The target is a MaoC-like domain-containing protein from Saprolegniaceae: MQRWTHAGRRAIHVVGSLTEVPKGVLPNVGVGAEIHHTFTPADVAAFATLTGDTNPLHLDADFCATTVFKRPVVHGILCSALFPTVFGATIPGCVYVSQNLRFHKPIFVGDPLKIRIEVTEVKERVRLLTCATECFNADGEVAISGEAKVLITKLSQ

The starting design is a 65-residue minibinder: NNLSPAARRYLAALIEALERQKKVYAEAKAAKKTGDEEYLLSDAEIEEVKQLIEILKGAIEAVLQ

Here is the predicted structure of the unmutated complex.
Amino acid sequence: MQRWTHAGRRAIHVVGSLTEVPKGVLPNVGVGAEIHHTFTPADVAAFATLTGDTNPLHLDADFCATTVFKRPVVHGILCSALFPTVFGATIPGCVYVSQNLRFHKPIFVGDPLKIRIEVTEVKERVRLLTCATECFNADGEVAISGEAKVLITKLSQ
Amino acid sequence: NNLSPAARRYLAALIEALERQKKVYAEAKAAKKTGDEEYLLSDAEIEEVKQLIEILKGAIEAVLQ
């Protein structure tokens, strides 16, 4: 279920075992969380305005029709911005230490995507999590992959 | 000086996290001298703890301006 949180924007609906980790408990390897999302042309235009990345590949359907992609493509970085969104929703107050990314396939504007994070390593002494981060396109293929490291604080508990 | 209650809680959490990393670093240094395998860290792990310390110091400074 979605709920309005700001000026017509929908709340992010996060599911998965990471949302169920009790306060005061570090998550185990293998727990995860995911969301589904669709970027609209308006979203992509706003990101282009904010960042200055106005490449017509993201904005101009007629231009895209002449390319191998055929349709406007969401900025890969914009899709990847959903990784910290999921971390913030599931581990409030965590410190986002690092992120690496690989871009494999396009995410098309208007198509549904899925974001998943999954804990792959827990360093208990320092309270540092390593998580796999993936974005899946409408066909269920991995479009973006990577790894995030986040630090658990007492607010995260 | 005039931090909101939420900002004060966040600051306290960052300070606690920083103290934890410093303790882990100190334990690892002592373990190299004594050979205490329980507390040993690899060179890569030591570098990671040092990076966490610097990140936390920066985050604390940002909250305090």

All structures and binding effects here are computed, not measured. Residues numbered up to 65 belong to the binder, and higher numbers to the target.

Two binder helices lie against the target's strands and loops. On helix 1, Tyr10, Ala13 and Glu16 meet the loop carrying Lys154 and Leu155, while Arg20, Gln21, Val24 and Glu27 meet Arg125 through Arg127. Helix 2 brings Glu48, Leu52 and Leu56 to the strands. Each variant modifies the working design, meaning the best so far.

Q: Val24 rests against Arg125 and Val126, while Leu14 grazes Val95 and Val49 grazes Val126. What does L14W/V24W/V49Q do?

A: The predicted effect is negative, and the binder cannot be placed reliably. Two tryptophans may be too bulky here.

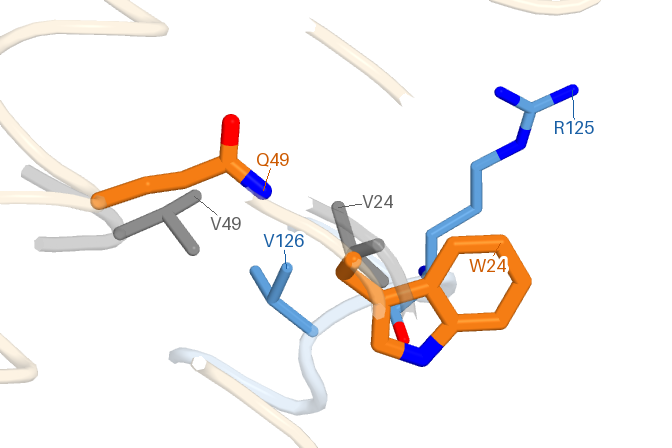
V24W/V49Q near Arg125 and Val126, with old side chains gray, new ones orange and target residues blue. Each close-up shows one of several predicted models, with close polar atoms joined by dashes; some don't hold up in repeat predictions, and the text doesn't count them.

Q: V24D/Y39D/E48F changes Val24, the loop residue Tyr39 that brushes Arg125, and Glu48, which forms salt bridges with Lys123 and Lys149. What follows?

A: A strongly negative predicted effect, with no dependable pose. Phenylalanine cannot pair with lysines as glutamate does, and aspartate probably suits nonpolar Val126 poorly.

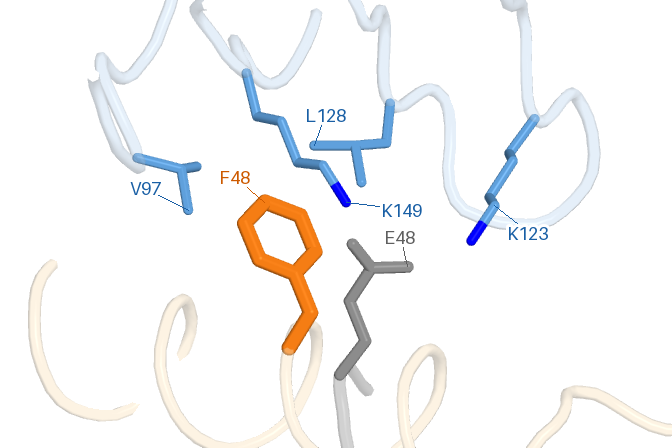
E48F overlaid on the earlier pose, near Lys123, Leu128 and Lys149.

Q: Tyr10 contacts Leu155, Gln21 hydrogen-bonds to Val126's backbone, and Ala12 and Glu45 skim Lys154 and Lys123, respectively. How does Y10F/A12D/Q21L/E45K fare?

A: The predicted effect is strongly negative and the placement uncertain. Lys45 might repel Lys123, although no mutation can be singled out.

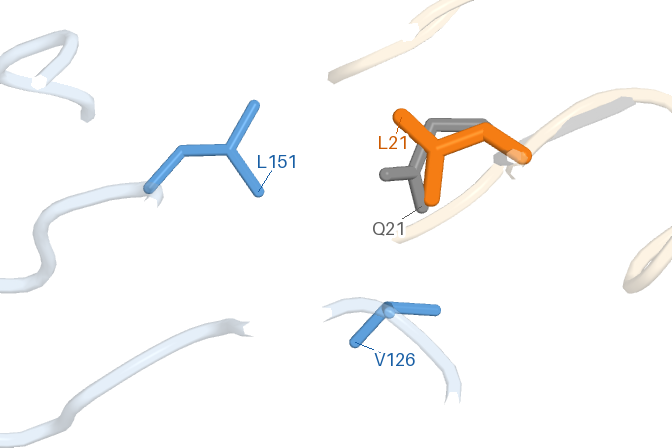
Q21L overlaid on the earlier pose, near Val126 and Leu151.

Q: Ala13 sits against Lys154 and Leu155, and Leu56 against Leu151. What about A13V/Y39K/E48K/L56V, which also revisits Tyr39 and the salt-bridging Glu48?

A: No clear binding mode emerges, and the predicted effect is strongly negative. The new lysines are plausibly repelled by this basic surface.

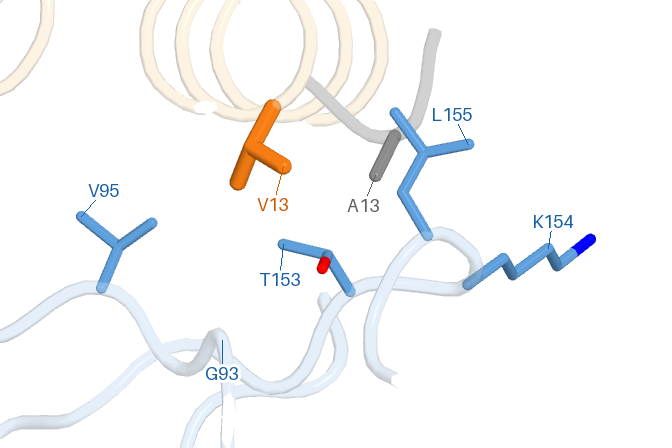
A13V near Thr153, Lys154 and Leu155.

Q: Ala6 has no steady partner, Gln21 bonds to Val126's backbone, and Ile55 brushes Val95 and Val97. What comes of A6K/Q21N/I55V?

A: The predicted effect is positive, and this becomes the working design. Asn21 touches Val126 without the hydrogen bond, Val55 keeps the light contacts, and Lys6 finds no lasting partner. Elsewhere, Tyr10 gains packing and a backbone hydrogen bond with Gly93, while Arg20 approaches the like-charged Lys154. Helix 1 may be settling into a better position.

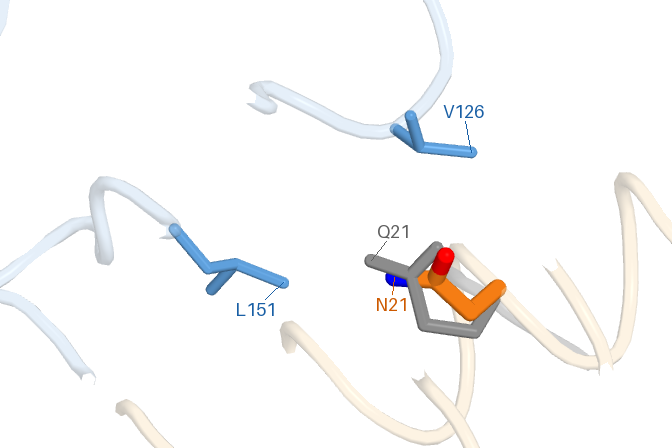
Q21N near Val126 and Leu151.

Q: Leu14 lightly touches Val95 and Thr153, Gln51 grazes Val97, Glu48 pairs with the lysines, and Leu56 meets Leu151. What does L14Y/E48D/Q51R/L56M do?

A: Its predicted effect is strongly negative, leaving the interface unresolved. Aspartate keeps the charge but may be too short to reach both lysines.

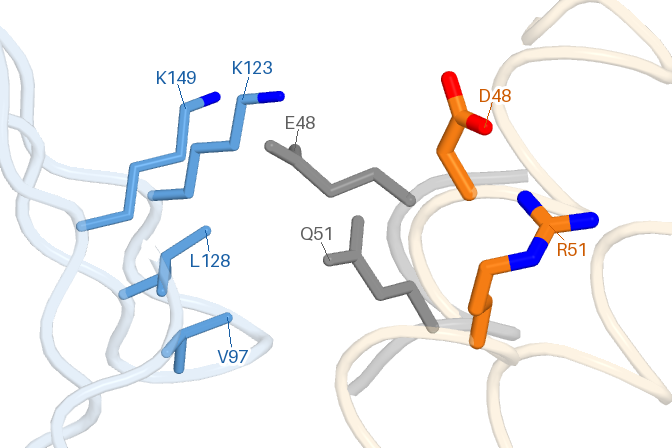
E48D/Q51R overlaid on the earlier pose, near Val97, Lys123 and Lys149.

Q: Ala13 now leans on Leu155, and Glu16 on Lys154. What if they change along with the lysine-binding Glu48, in A13V/E16Q/E48D?

A: Again the predicted effect is strongly negative, without a trustworthy pose. Short reach at 48 or crowding at 13 could be responsible.

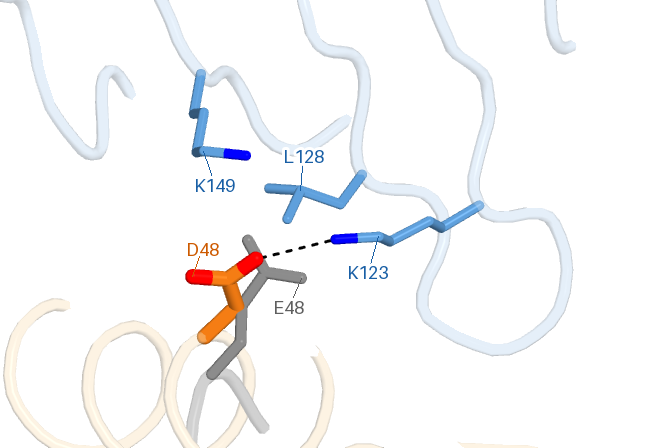
E48D near Lys123, Leu128 and Lys149.

Q: Arg20 lies against Val126 and Arg127 despite nearby positive charges, while Leu14 and Tyr39 make only glancing contacts. How does L14I/R20Y/Y39E fare?

A: The predicted effect is strongly negative, and no firm pose results. Any relief of repulsion may be outweighed by a rigid ring fitting worse than flexible arginine.

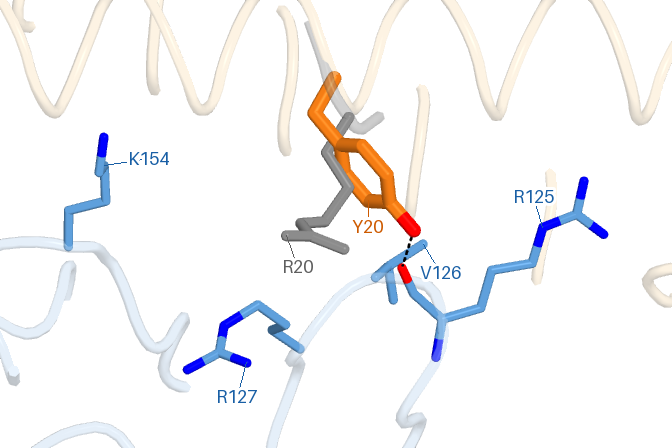
R20Y near Arg125, Val126, Arg127 and Lys154.

Q: Tyr10 bonds to Gly93, Ala17 just reaches Leu151, and Val55 skims Val95 and Val97. What follows from Y10F/A17I/V55I?

A: A large negative predicted effect, with the binder's position in doubt. One likely cost is that phenylalanine lacks tyrosine's hydrogen-bonding hydroxyl.

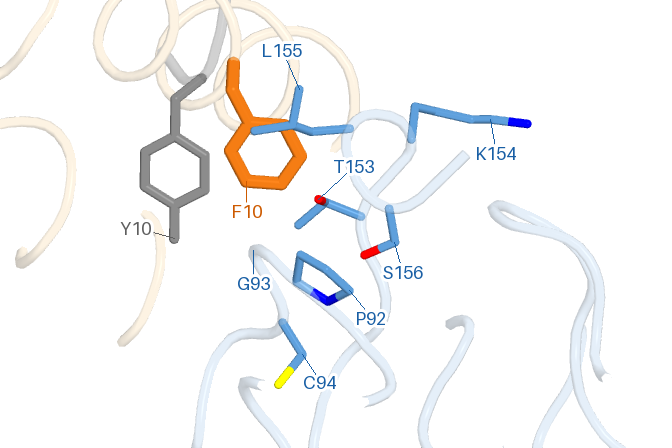
Y10F overlaid on the earlier pose, near Gly93 and Leu155.

Q: Y10M/E48R/V49I replaces Gly93's partner, the glutamate between the lysines, and a valine grazing Val126. What happens?

A: The predicted effect is strongly negative, with no credible placement. Methionine has no hydroxyl and arginine reverses the charge, so both helices probably lose an anchor.

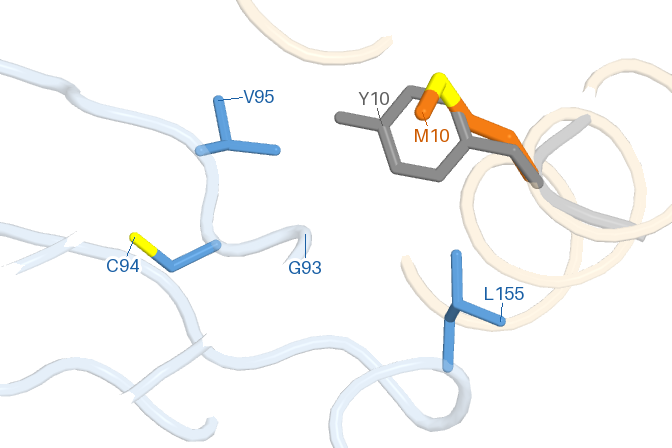
Y10M overlaid on the earlier pose, near Gly93, Val95 and Leu155.

Q: Ala17 hardly reaches Leu151, and neither Gly58 nor Ala59 has a steady target contact. What about A17L/G58A/A59Q?

A: Here the predicted effect is strongly positive, and all three mutations join the working design. Leu17 nestles against Arg127, Leu151 and Thr153, Gln59 meets Val95, and Ala58 remains unengaged. Arg20 gains hydrogen bonds to the backbone of Glu124 and Arg125, as does Asn21 to that of Val126. Leucine plausibly fills a gap and steadies helix 1, though its contribution is not isolated.

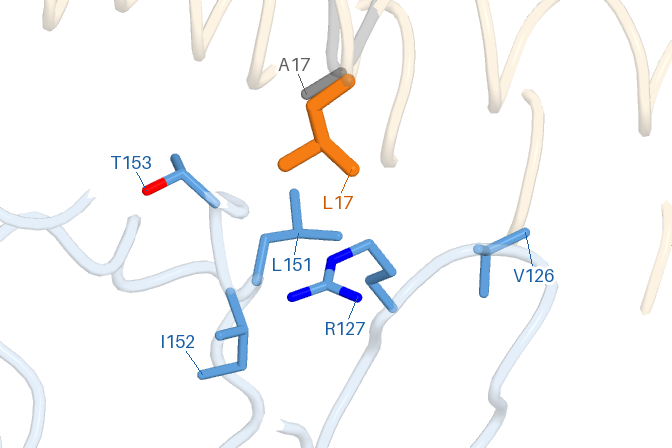
A17L near Arg127, Leu151 and Thr153.

Q: Ala13 now touches Thr153, and Leu52 sits among Val97, Val126, Leu128 and Leu151. What does A13P/L17F/R20Y/L52A do, given Leu17's packing and Arg20's new bonds?

A: It has a strongly negative predicted effect and no well-defined pose. Proline can disrupt a helix, and alanine probably leaves the hydrophobic patch underfilled.

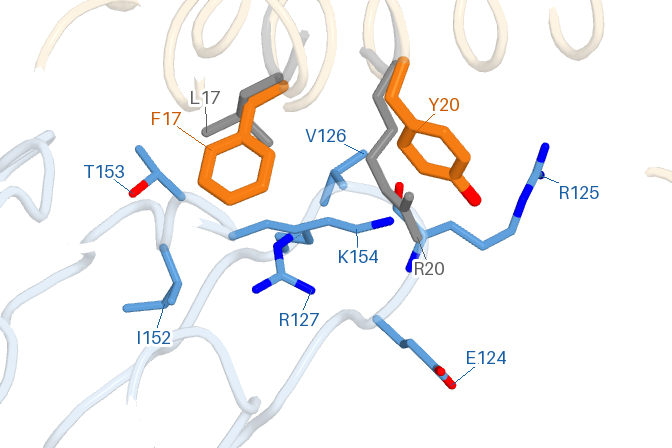
L17F/R20Y overlaid on the earlier pose, near Glu124, Arg125, Arg127 and Thr153.

Q: With Tyr10 on Gly93, Glu48 on the lysines and Gln59 on Val95, how does Y10V/E48Y/Q59K fare?

A: The predicted effect is strongly negative, and the contacts cannot be assigned. Losing the hydrogen bond and salt bridges together is a likely cause.

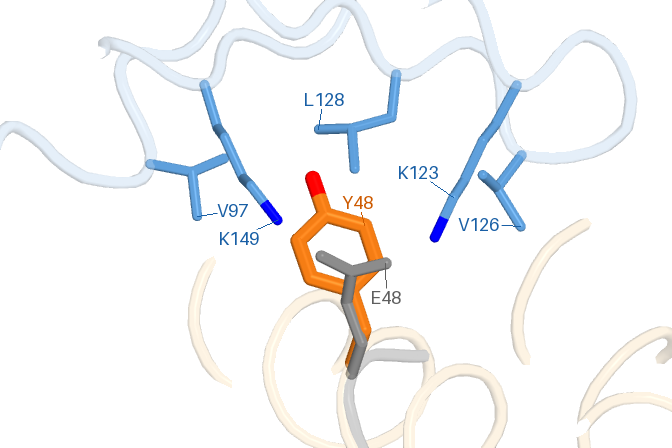
E48Y overlaid on the earlier pose, near Lys123, Leu128 and Lys149.

Q: Glu27 forms a salt bridge with Arg125, Gln51 brushes Val97, and Leu52 and Leu56 both cover Leu151. What comes of E27K/Q51K/L52A/L56F?

A: The pose becomes unreliable and the predicted effect is strongly negative. Lys27 may repel Arg125, while the leucine replacements may spoil the fit against the strands.

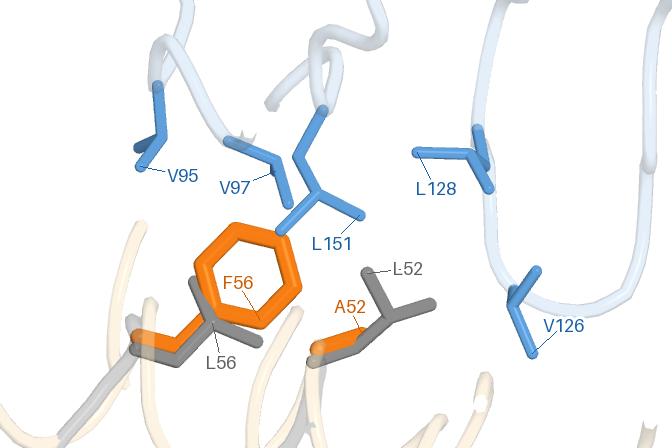
L52A/L56F overlaid on the earlier pose, near Val97, Leu128 and Leu151.

Q: Glu16 now lacks a steady partner, Leu17 contacts Arg127, Leu151 and Thr153, and Arg20 holds the loop backbone. What about E16T/L17Q/R20Y?

A: The predicted effect is large and negative, with no settled placement. Polar glutamine probably packs less well, and tyrosine is unlikely to reproduce arginine's bonds.

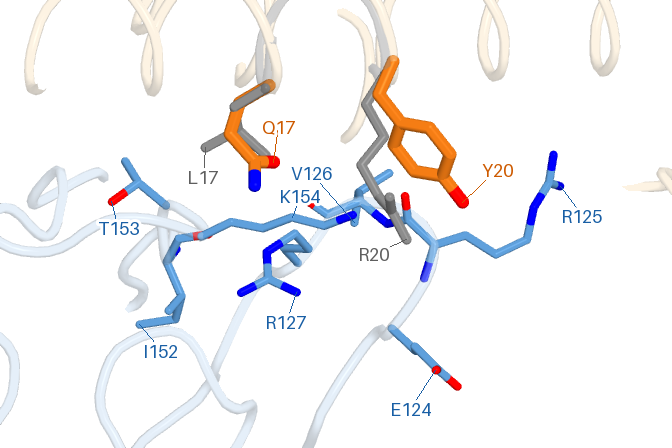
L17Q/R20Y overlaid on the earlier pose, near Glu124, Arg125, Arg127 and Thr153.

Q: Y10T/L14N/E16Y/L52V alters Tyr10 at Gly93, the marginal Leu14, the unengaged Glu16, and Leu52 in the hydrophobic patch. What happens?

A: The predicted effect is strongly negative and the geometry unclear. Threonine and valine may both fall short of the surfaces their predecessors reach.

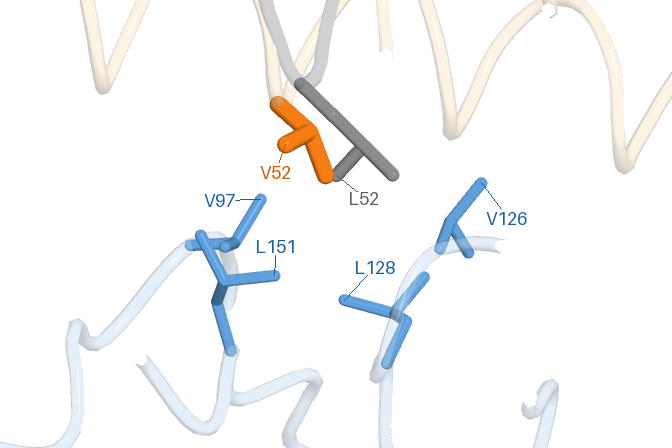
L52V near Val97, Val126, Leu128 and Leu151.

Q: Ala7 has no regular contact, Tyr10 bonds to Gly93, Glu27 pairs with Arg125, and Glu45 skims Lys123. What does A7L/Y10I/E27D/E45D do?

A: It gives a strongly negative predicted effect and no convincing pose. Charges are preserved, suggesting a cost from the missing tyrosine or the shorter acids.

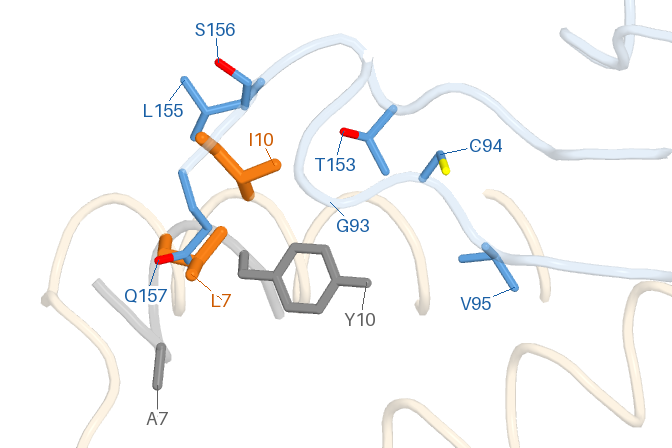
A7L/Y10I overlaid on the earlier pose, near Gly93, Leu155 and Gln157.

Q: Glu27 pairs with Arg125 and Gln59 rests on Val95, while Glu54 and Val63 lack steady contacts. How does E27Q/E54R/Q59N/V63M fare?

A: The predicted effect is positive, so the working design takes all four mutations. Gln27 hydrogen-bonds to Arg125 in place of the salt bridge, Asn59 only brushes Val95, and Arg54 and Met63 stay unengaged. These contacts do not explain the gain.

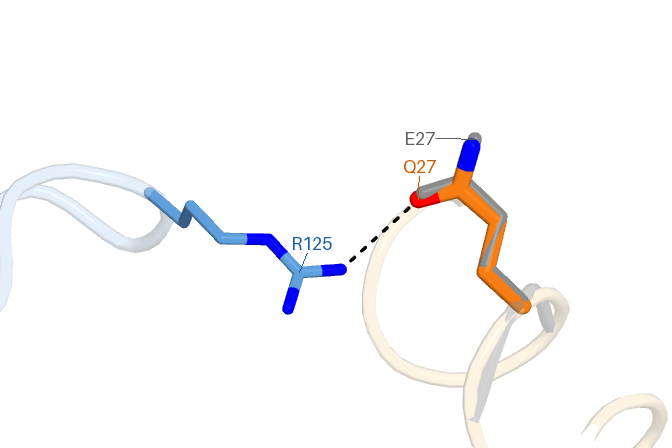
E27Q near Arg125.

This variant is the best overall, with a strongly positive predicted effect relative to the start. It carries A6K/A17L/Q21N/E27Q/E54R/I55V/G58A/A59N/V63M: NNLSPKARRYLAALIELLERNKKVYAQAKAAKKTGDEEYLLSDAEIEEVKQLIRVLKANIEAMLQ

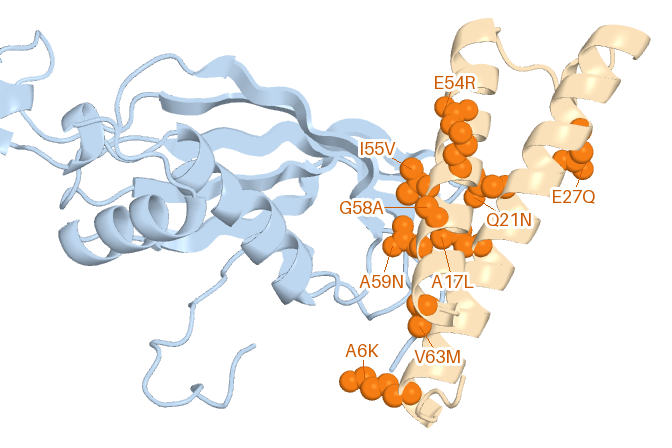
The final complex, with the target pale blue, the binder pale orange and side chains that differ from the start as orange spheres.

The predictions favor a binder that covers this target's hydrophobic strands and hydrogen-bonds to the neighboring loop backbones. Leucines at 17, 52 and 56 gather around the target's Leu151, supported by valines at 24, 49 and 55 and a small Ala13. The polar contacts favor tyrosine at 10 for Gly93, arginine at 20 and asparagine at 21 for Glu124 through Val126, and glutamate at 48 for Lys123 and Lys149. At 27, neutral glutamine can serve Arg125.

Because mutations always come in groups, individual preferences remain inferences. Still, the predictions argue against replacing Tyr10, Arg20 or Glu48, shrinking Leu52, putting valine or proline at 13, or adding positive charge directly opposite the target's Lys123, Arg125 and Lys149.